Interviewer: The target is a DUF4145 domain-containing protein from Rhizobiaceae: MVNFETATYDELDEHAMQQLVMDNSAVSAILRGHLFVEGVIEQLVRRALPKPDAIMGKGNLNFDMKIDLARALDVLSDQHVSQFRAINRIRNRYAHDAGYQVTVAELNAFKFDWAESQNKAFEVSVARGPDEAARIATVFLCWEALSLIKTPIDTGSVG

The starting design is a 63-residue minibinder: MRFFERMQSLLDAVAENPDTDEAEEAIEEFERELPGSGDSSEIGRLIVRFLWRLAEFVQRPRQ

What is the site like?

Designer: It is mostly helical. The target offers nonpolar side chains such as M17, V21, I136, V139, F140 and W143, along with acidic D10 and D13, polar S117 and Q118, and basic K120, R128 and R135. Every structure and binding outcome here is computed, and none is measured.

Interviewer: Each trial alters the best design so far, the parent sequence. Do the changes I43L and F50L, in the binder's third helix, bring about stronger binding than the start?

Designer: The start has no reliable placement on the target, so its contacts are unknown. Yes, stronger binding is predicted, and both changes carry forward. L43 rests on target M17 and V21, and L50 on A121 and I136. Leucine may fit these nonpolar patches better, but neither change can be credited alone.

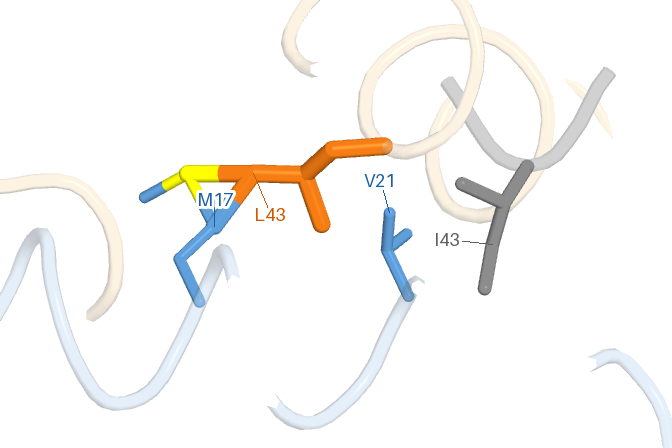
I43L beside target M17 and V21, with the old binder overlaid on the new pose, the old side chain gray, the new orange and target residues blue. Here and below, any dashes link polar atoms that lie close in one sampled model; a bond that most other predictions lack is treated as absent in the text.

Interviewer: Is L50A, trimming that leucine against target A121 and I136, tolerated without loss of affinity?

Designer: No, predicted affinity is lost. Alanine only grazes I136, and binder F57 loses its contact with target E123. A methyl group is probably too short to fill the space.

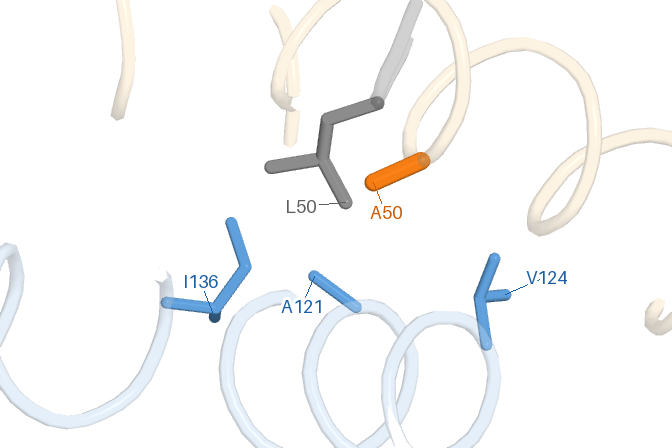
L50A with target A121, V124 and I136.

Interviewer: In the binder's first helix, Q8 hydrogen-bonds to target S117 and Q118 and lies against W143. Characterise the outcome of Q8H.

Designer: Greatly impaired binding is predicted, with no dependable pose. Histidine's rigid ring probably cannot place its polar atoms where glutamine's amide reaches.

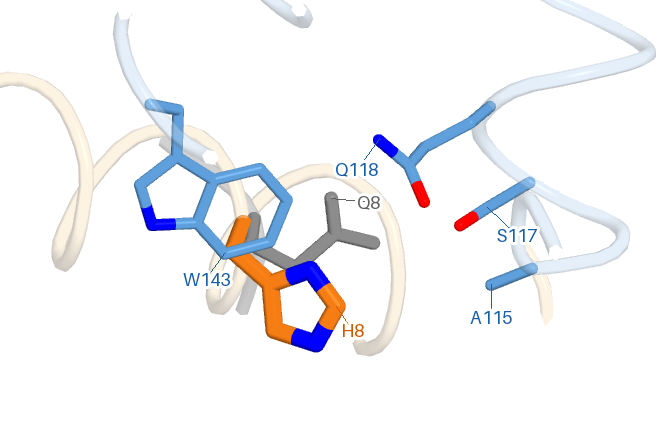
Q8H with target S117, Q118 and W143.

Interviewer: Binder F4, in the same helix, nestles among target A16, L20, V139, C142, W143 and L146, with a backbone hydrogen bond to D13. Does F4R make a better or a worse binder?

Designer: A far worse one, as modelled, and its placement becomes uncertain. Burying a charge in such a greasy pocket is likely to be costly.

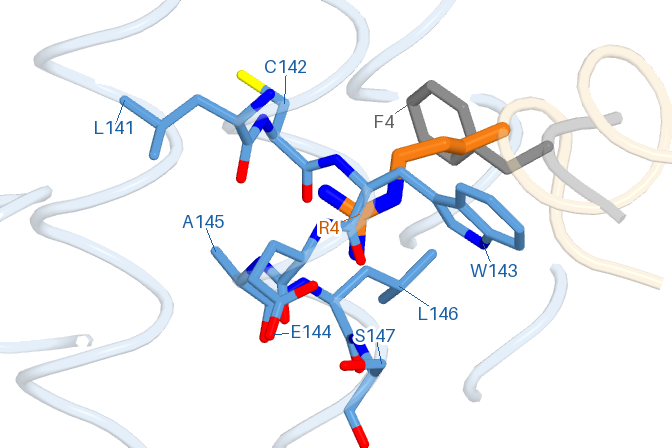
F4R overlaid on the earlier pose, near target C142, W143 and L146.

Interviewer: Binder L43 covers target M17 and V21. Is L43R a gain or a loss?

Designer: Seemingly a large loss, with no convincing complex predicted. Arginine presumably brings too much length and charge to a nonpolar patch.

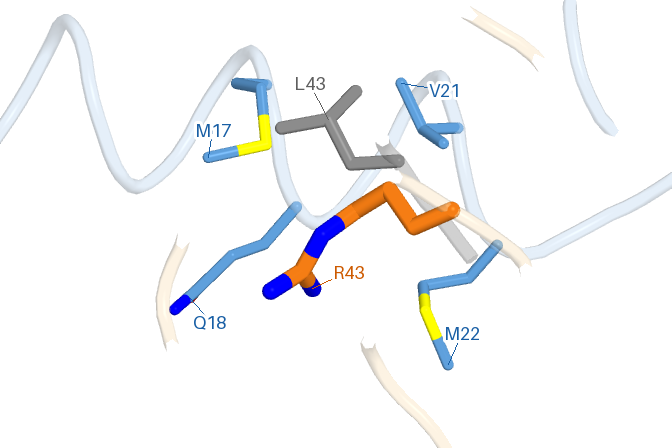
L43R with target M17, Q18, V21 and M22.

Interviewer: D12, in the binder's first helix, hydrogen-bonds to target S117. Is D12E worse at binding than the parent sequence?

Designer: Yes, it is predicted to be worse, and the pose is unsettled. The charge is unchanged, so the extra methylene may carry the carboxylate past the serine.

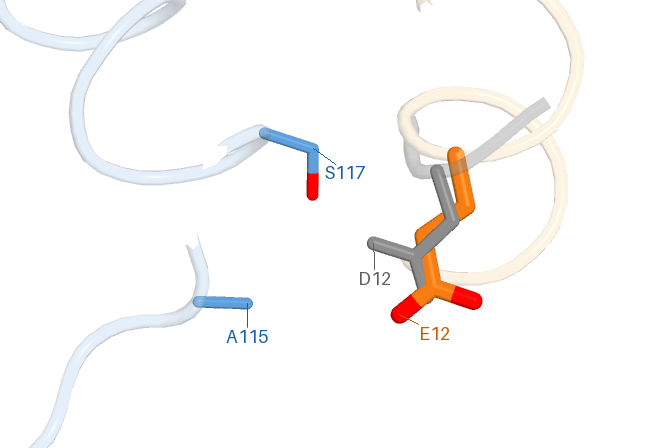
D12E with target A115 and S117.

Interviewer: L54, in the binder's third helix, leans on target K120. Does L54F strengthen binding?

Designer: No, computed binding weakens. There is no trustworthy pose to explain why, though a rigid ring may fit less easily against lysine's hydrocarbon stem.

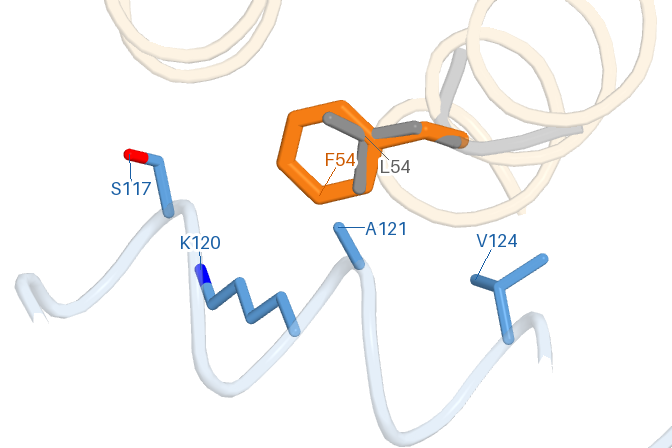
L54F with target S117, K120, A121 and V124.

Interviewer: Binder Q8 meets target S117, Q118 and W143, while L46, in the binder's third helix, lies against target R135. Are Q8H and L46R tolerated together?

Designer: No, modelled affinity falls and the placement is unclear. R46 might repel R135, but Q8H is already harmful alone, so this trial does not establish that L46R hurts.

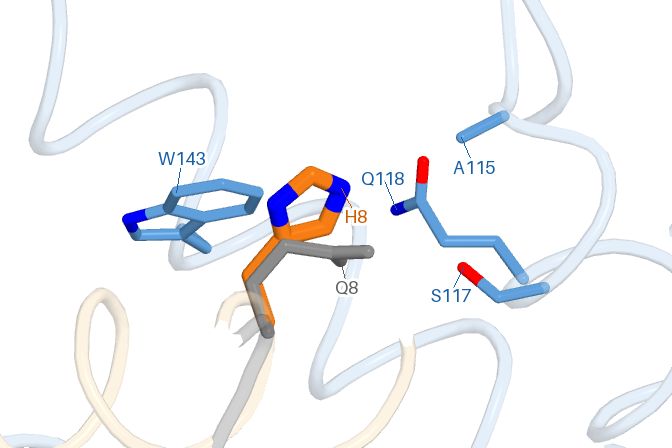
Q8H from the paired change, with target S117, Q118 and W143.

Interviewer: F3, in the binder's first helix, touches target M17 and makes a backbone hydrogen bond to D13. How would you characterise F3N?

Designer: Severely impaired binding in the prediction, without a reliable pose. Asparagine has the same backbone, so losing the ring against methionine is the likelier cause.

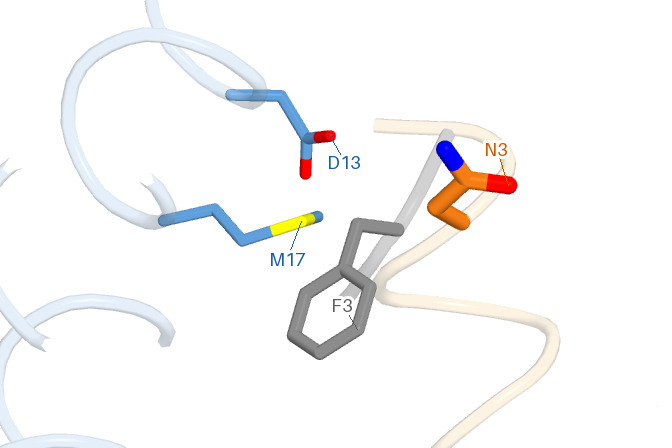
F3N overlaid on the earlier pose, with target D13 and M17.

Interviewer: Binder M7, a turn further along, sits against target V139 and F140. Is the binder better or worse with M7S?

Designer: Much worse, by prediction, with no clear docking. Small, polar serine probably leaves those hydrophobic residues uncovered.

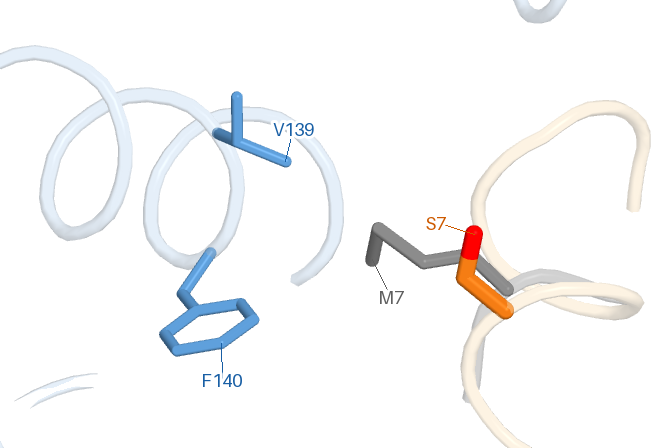
M7S overlaid on the earlier pose, with target V139 and F140.

Interviewer: R2, in the binder's opening loop, lies against target Y9 and forms a salt bridge with D10. Is R2N a gain or a loss?

Designer: A large predicted loss, leaving the pose in doubt. Asparagine lacks both the reach and the positive charge that seem to suit this acidic spot.

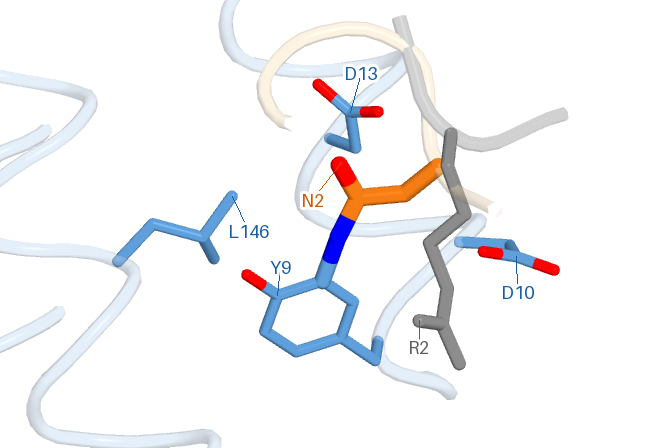
R2N with target Y9, D10 and D13.

Interviewer: Q8L replaces the binder's hydrogen-bond partner for target S117 and Q118. Does it bind worse than the parent sequence?

Designer: Yes, far worse as computed, and no placement is convincing. Leucine's side chain cannot hydrogen-bond. Taken with histidine, this suggests that both polarity and geometry matter here.

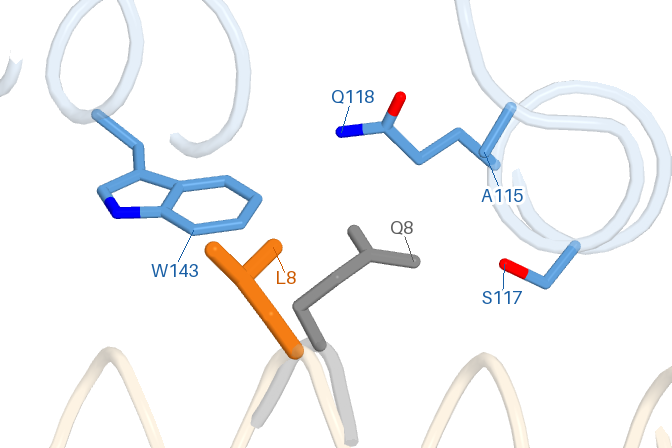
Q8L overlaid on the earlier pose, with target S117, Q118 and W143.

Interviewer: Binder F4 fills the pocket by target V139 and W143, and binder L46 touches target R135. Do F4L and L46N bring stronger binding?

Designer: No, predicted binding weakens sharply, and the new contacts are uncertain. Leucine may underfill the pocket and asparagine may sacrifice packing on R135, but the effects cannot be separated.

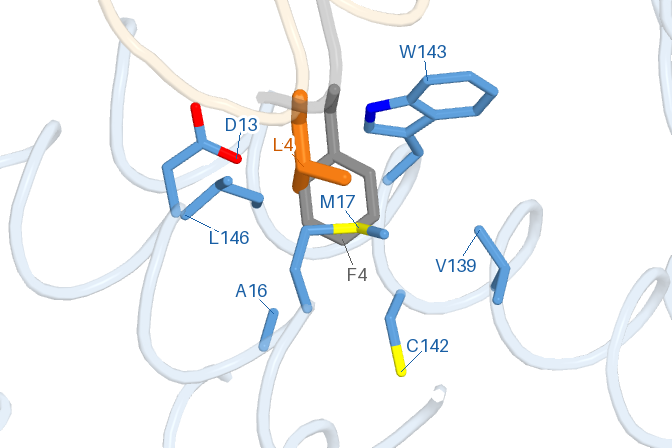
F4L with target A16, V139, W143 and L146.

Interviewer: In the binder's third helix, L43 meets target M17 and V21, and F57 meets target E123 and V124. Is L43W with F57R tolerated?

Designer: No, affinity is expected to drop, and no firm pose emerges. Tryptophan could be too bulky, or arginine could cover V124 poorly despite the nearby glutamate. Either or both may be responsible.

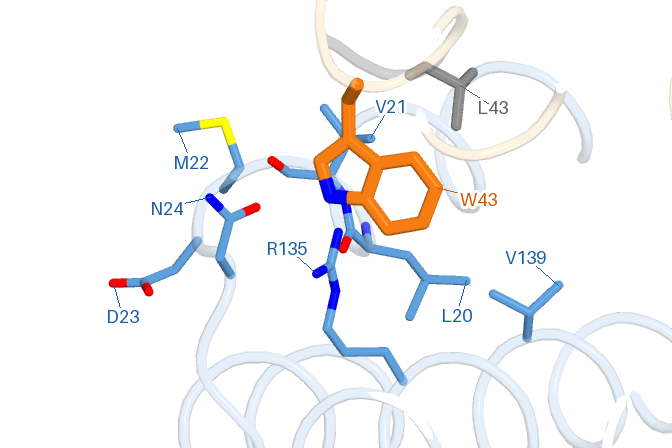
L43W overlaid on the earlier pose, near target L20, V21, R135 and V139.

Interviewer: Characterise F4Y with L43Y, which changes the binder's ring in the target's W143 pocket and its leucine on M17 and V21.

Designer: Heavily impaired binding is predicted, with the placement unresolved. Each tyrosine adds bulk and a hydroxyl at a nonpolar surface, a plausible penalty, though neither change is tested alone.

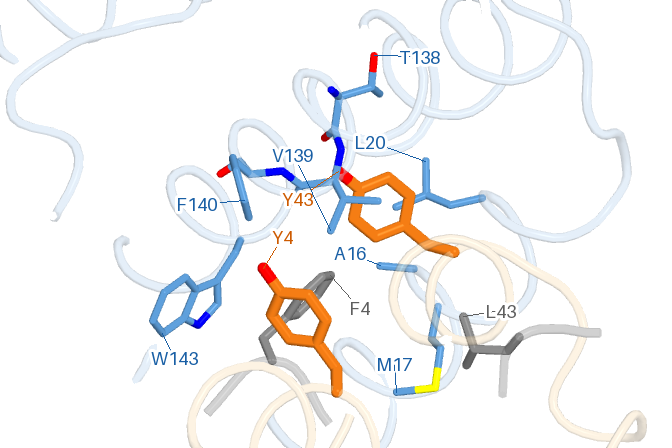
F4Y and L43Y overlaid on the earlier pose, near target M17, L20, V139 and W143.

Interviewer: Binder D12 accepts a hydrogen bond at target S117. Does D12Q give a better or a worse binder?

Designer: A far worse one in the model, lacking a dependable pose. Glutamine is longer, like glutamate, and also drops the charge. A short carboxylate appears to suit this serine.

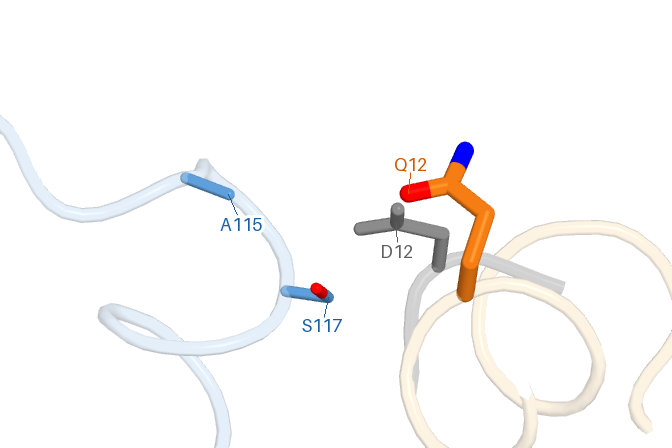
D12Q with target A115 and S117.

Interviewer: D39, in the binder's third helix, only brushes target V21. Is D39R a gain or a loss?

Designer: A large predicted gain, and it joins the parent sequence. R39 lies against target M22, and binder E5 gains a hydrogen bond to target Y9. Arginine's long stem may reach a surface that aspartate cannot, while the bond elsewhere hints at a subtle reseating of the binder.

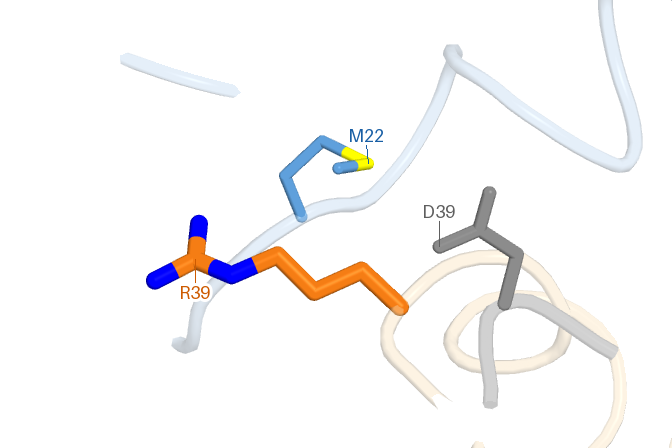
D39R with target M22.

Interviewer: P61, late in the binder's third helix, has no persistent target contact. Is P61E worse than the parent sequence?

Designer: No, it is predicted to bind better, and it is kept. E61 forms a salt bridge with target K120, although binder L46 loses a contact with target V21. The charge pairing probably helps, and removing proline may also steady the helix.

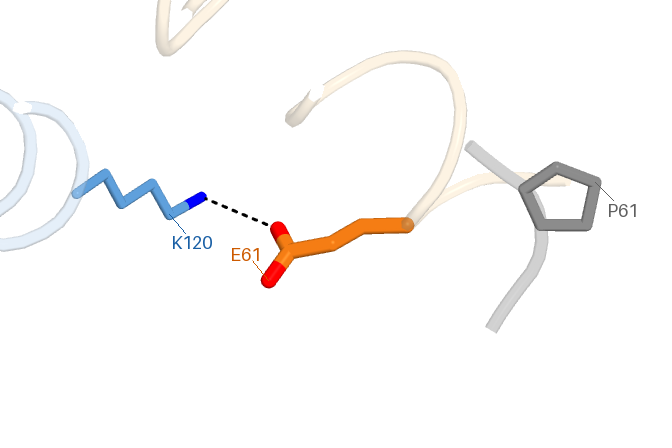
P61E with target K120, the old binder overlaid on the new pose.

Interviewer: Which design comes out best overall?

Designer: The one carrying D39R, I43L, F50L and P61E: MRFFERMQSLLDAVAENPDTDEAEEAIEEFERELPGSGRSSELGRLIVRLLWRLAEFVQRERQ

It is predicted to bind far better than the start, with a confidently modelled interface. R39 is no longer among its steady contacts, so touching target M22 may not fully explain that gain.

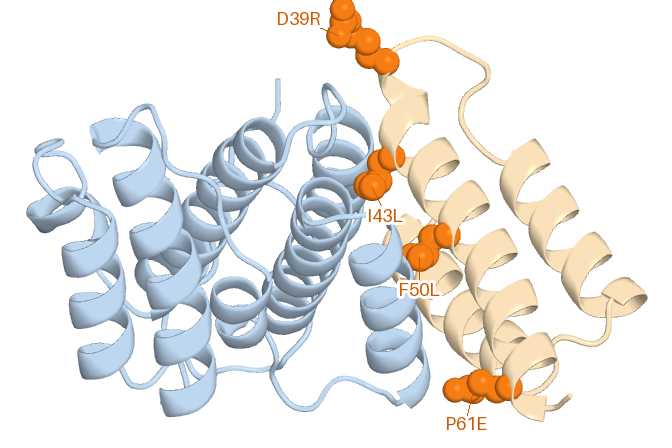
The final complex, with the target pale blue, the binder pale orange and side chains that differ from the start as orange spheres.

Interviewer: What does this target want from a binder?

Designer: The predictions favor closely fitted hydrophobic packing, bordered by polar partners of suitable length. In the binder's first helix, that means phenylalanine at 4 for the pocket around target V139, W143 and L146, another at 3 for M17, and a long nonpolar side chain at 7 for V139 and F140. Around these, binder R2 pairs with target D10, while binder Q8 and D12 hydrogen-bond to target S117, with Q8 also reaching Q118.

In the third helix, they favor leucine at 43 for target M17 and V21, leucine at 50 for A121 and I136, arginine over aspartate at 39, and glutamate at 61 for K120. Binder L46, L54 and F57 extend the packing, though 46 and 57 are never changed alone.

They disfavor charge at binder positions 4 and 43, small replacements at 3, 7 and 50, phenylalanine at 54, and giving up R2 or Q8. Bulkier aromatics at 4 and 43 look risky, on the evidence of paired changes only. Even lengthening D12 by a single carbon costs predicted affinity, so a side chain here needs to match in reach as well as in chemistry.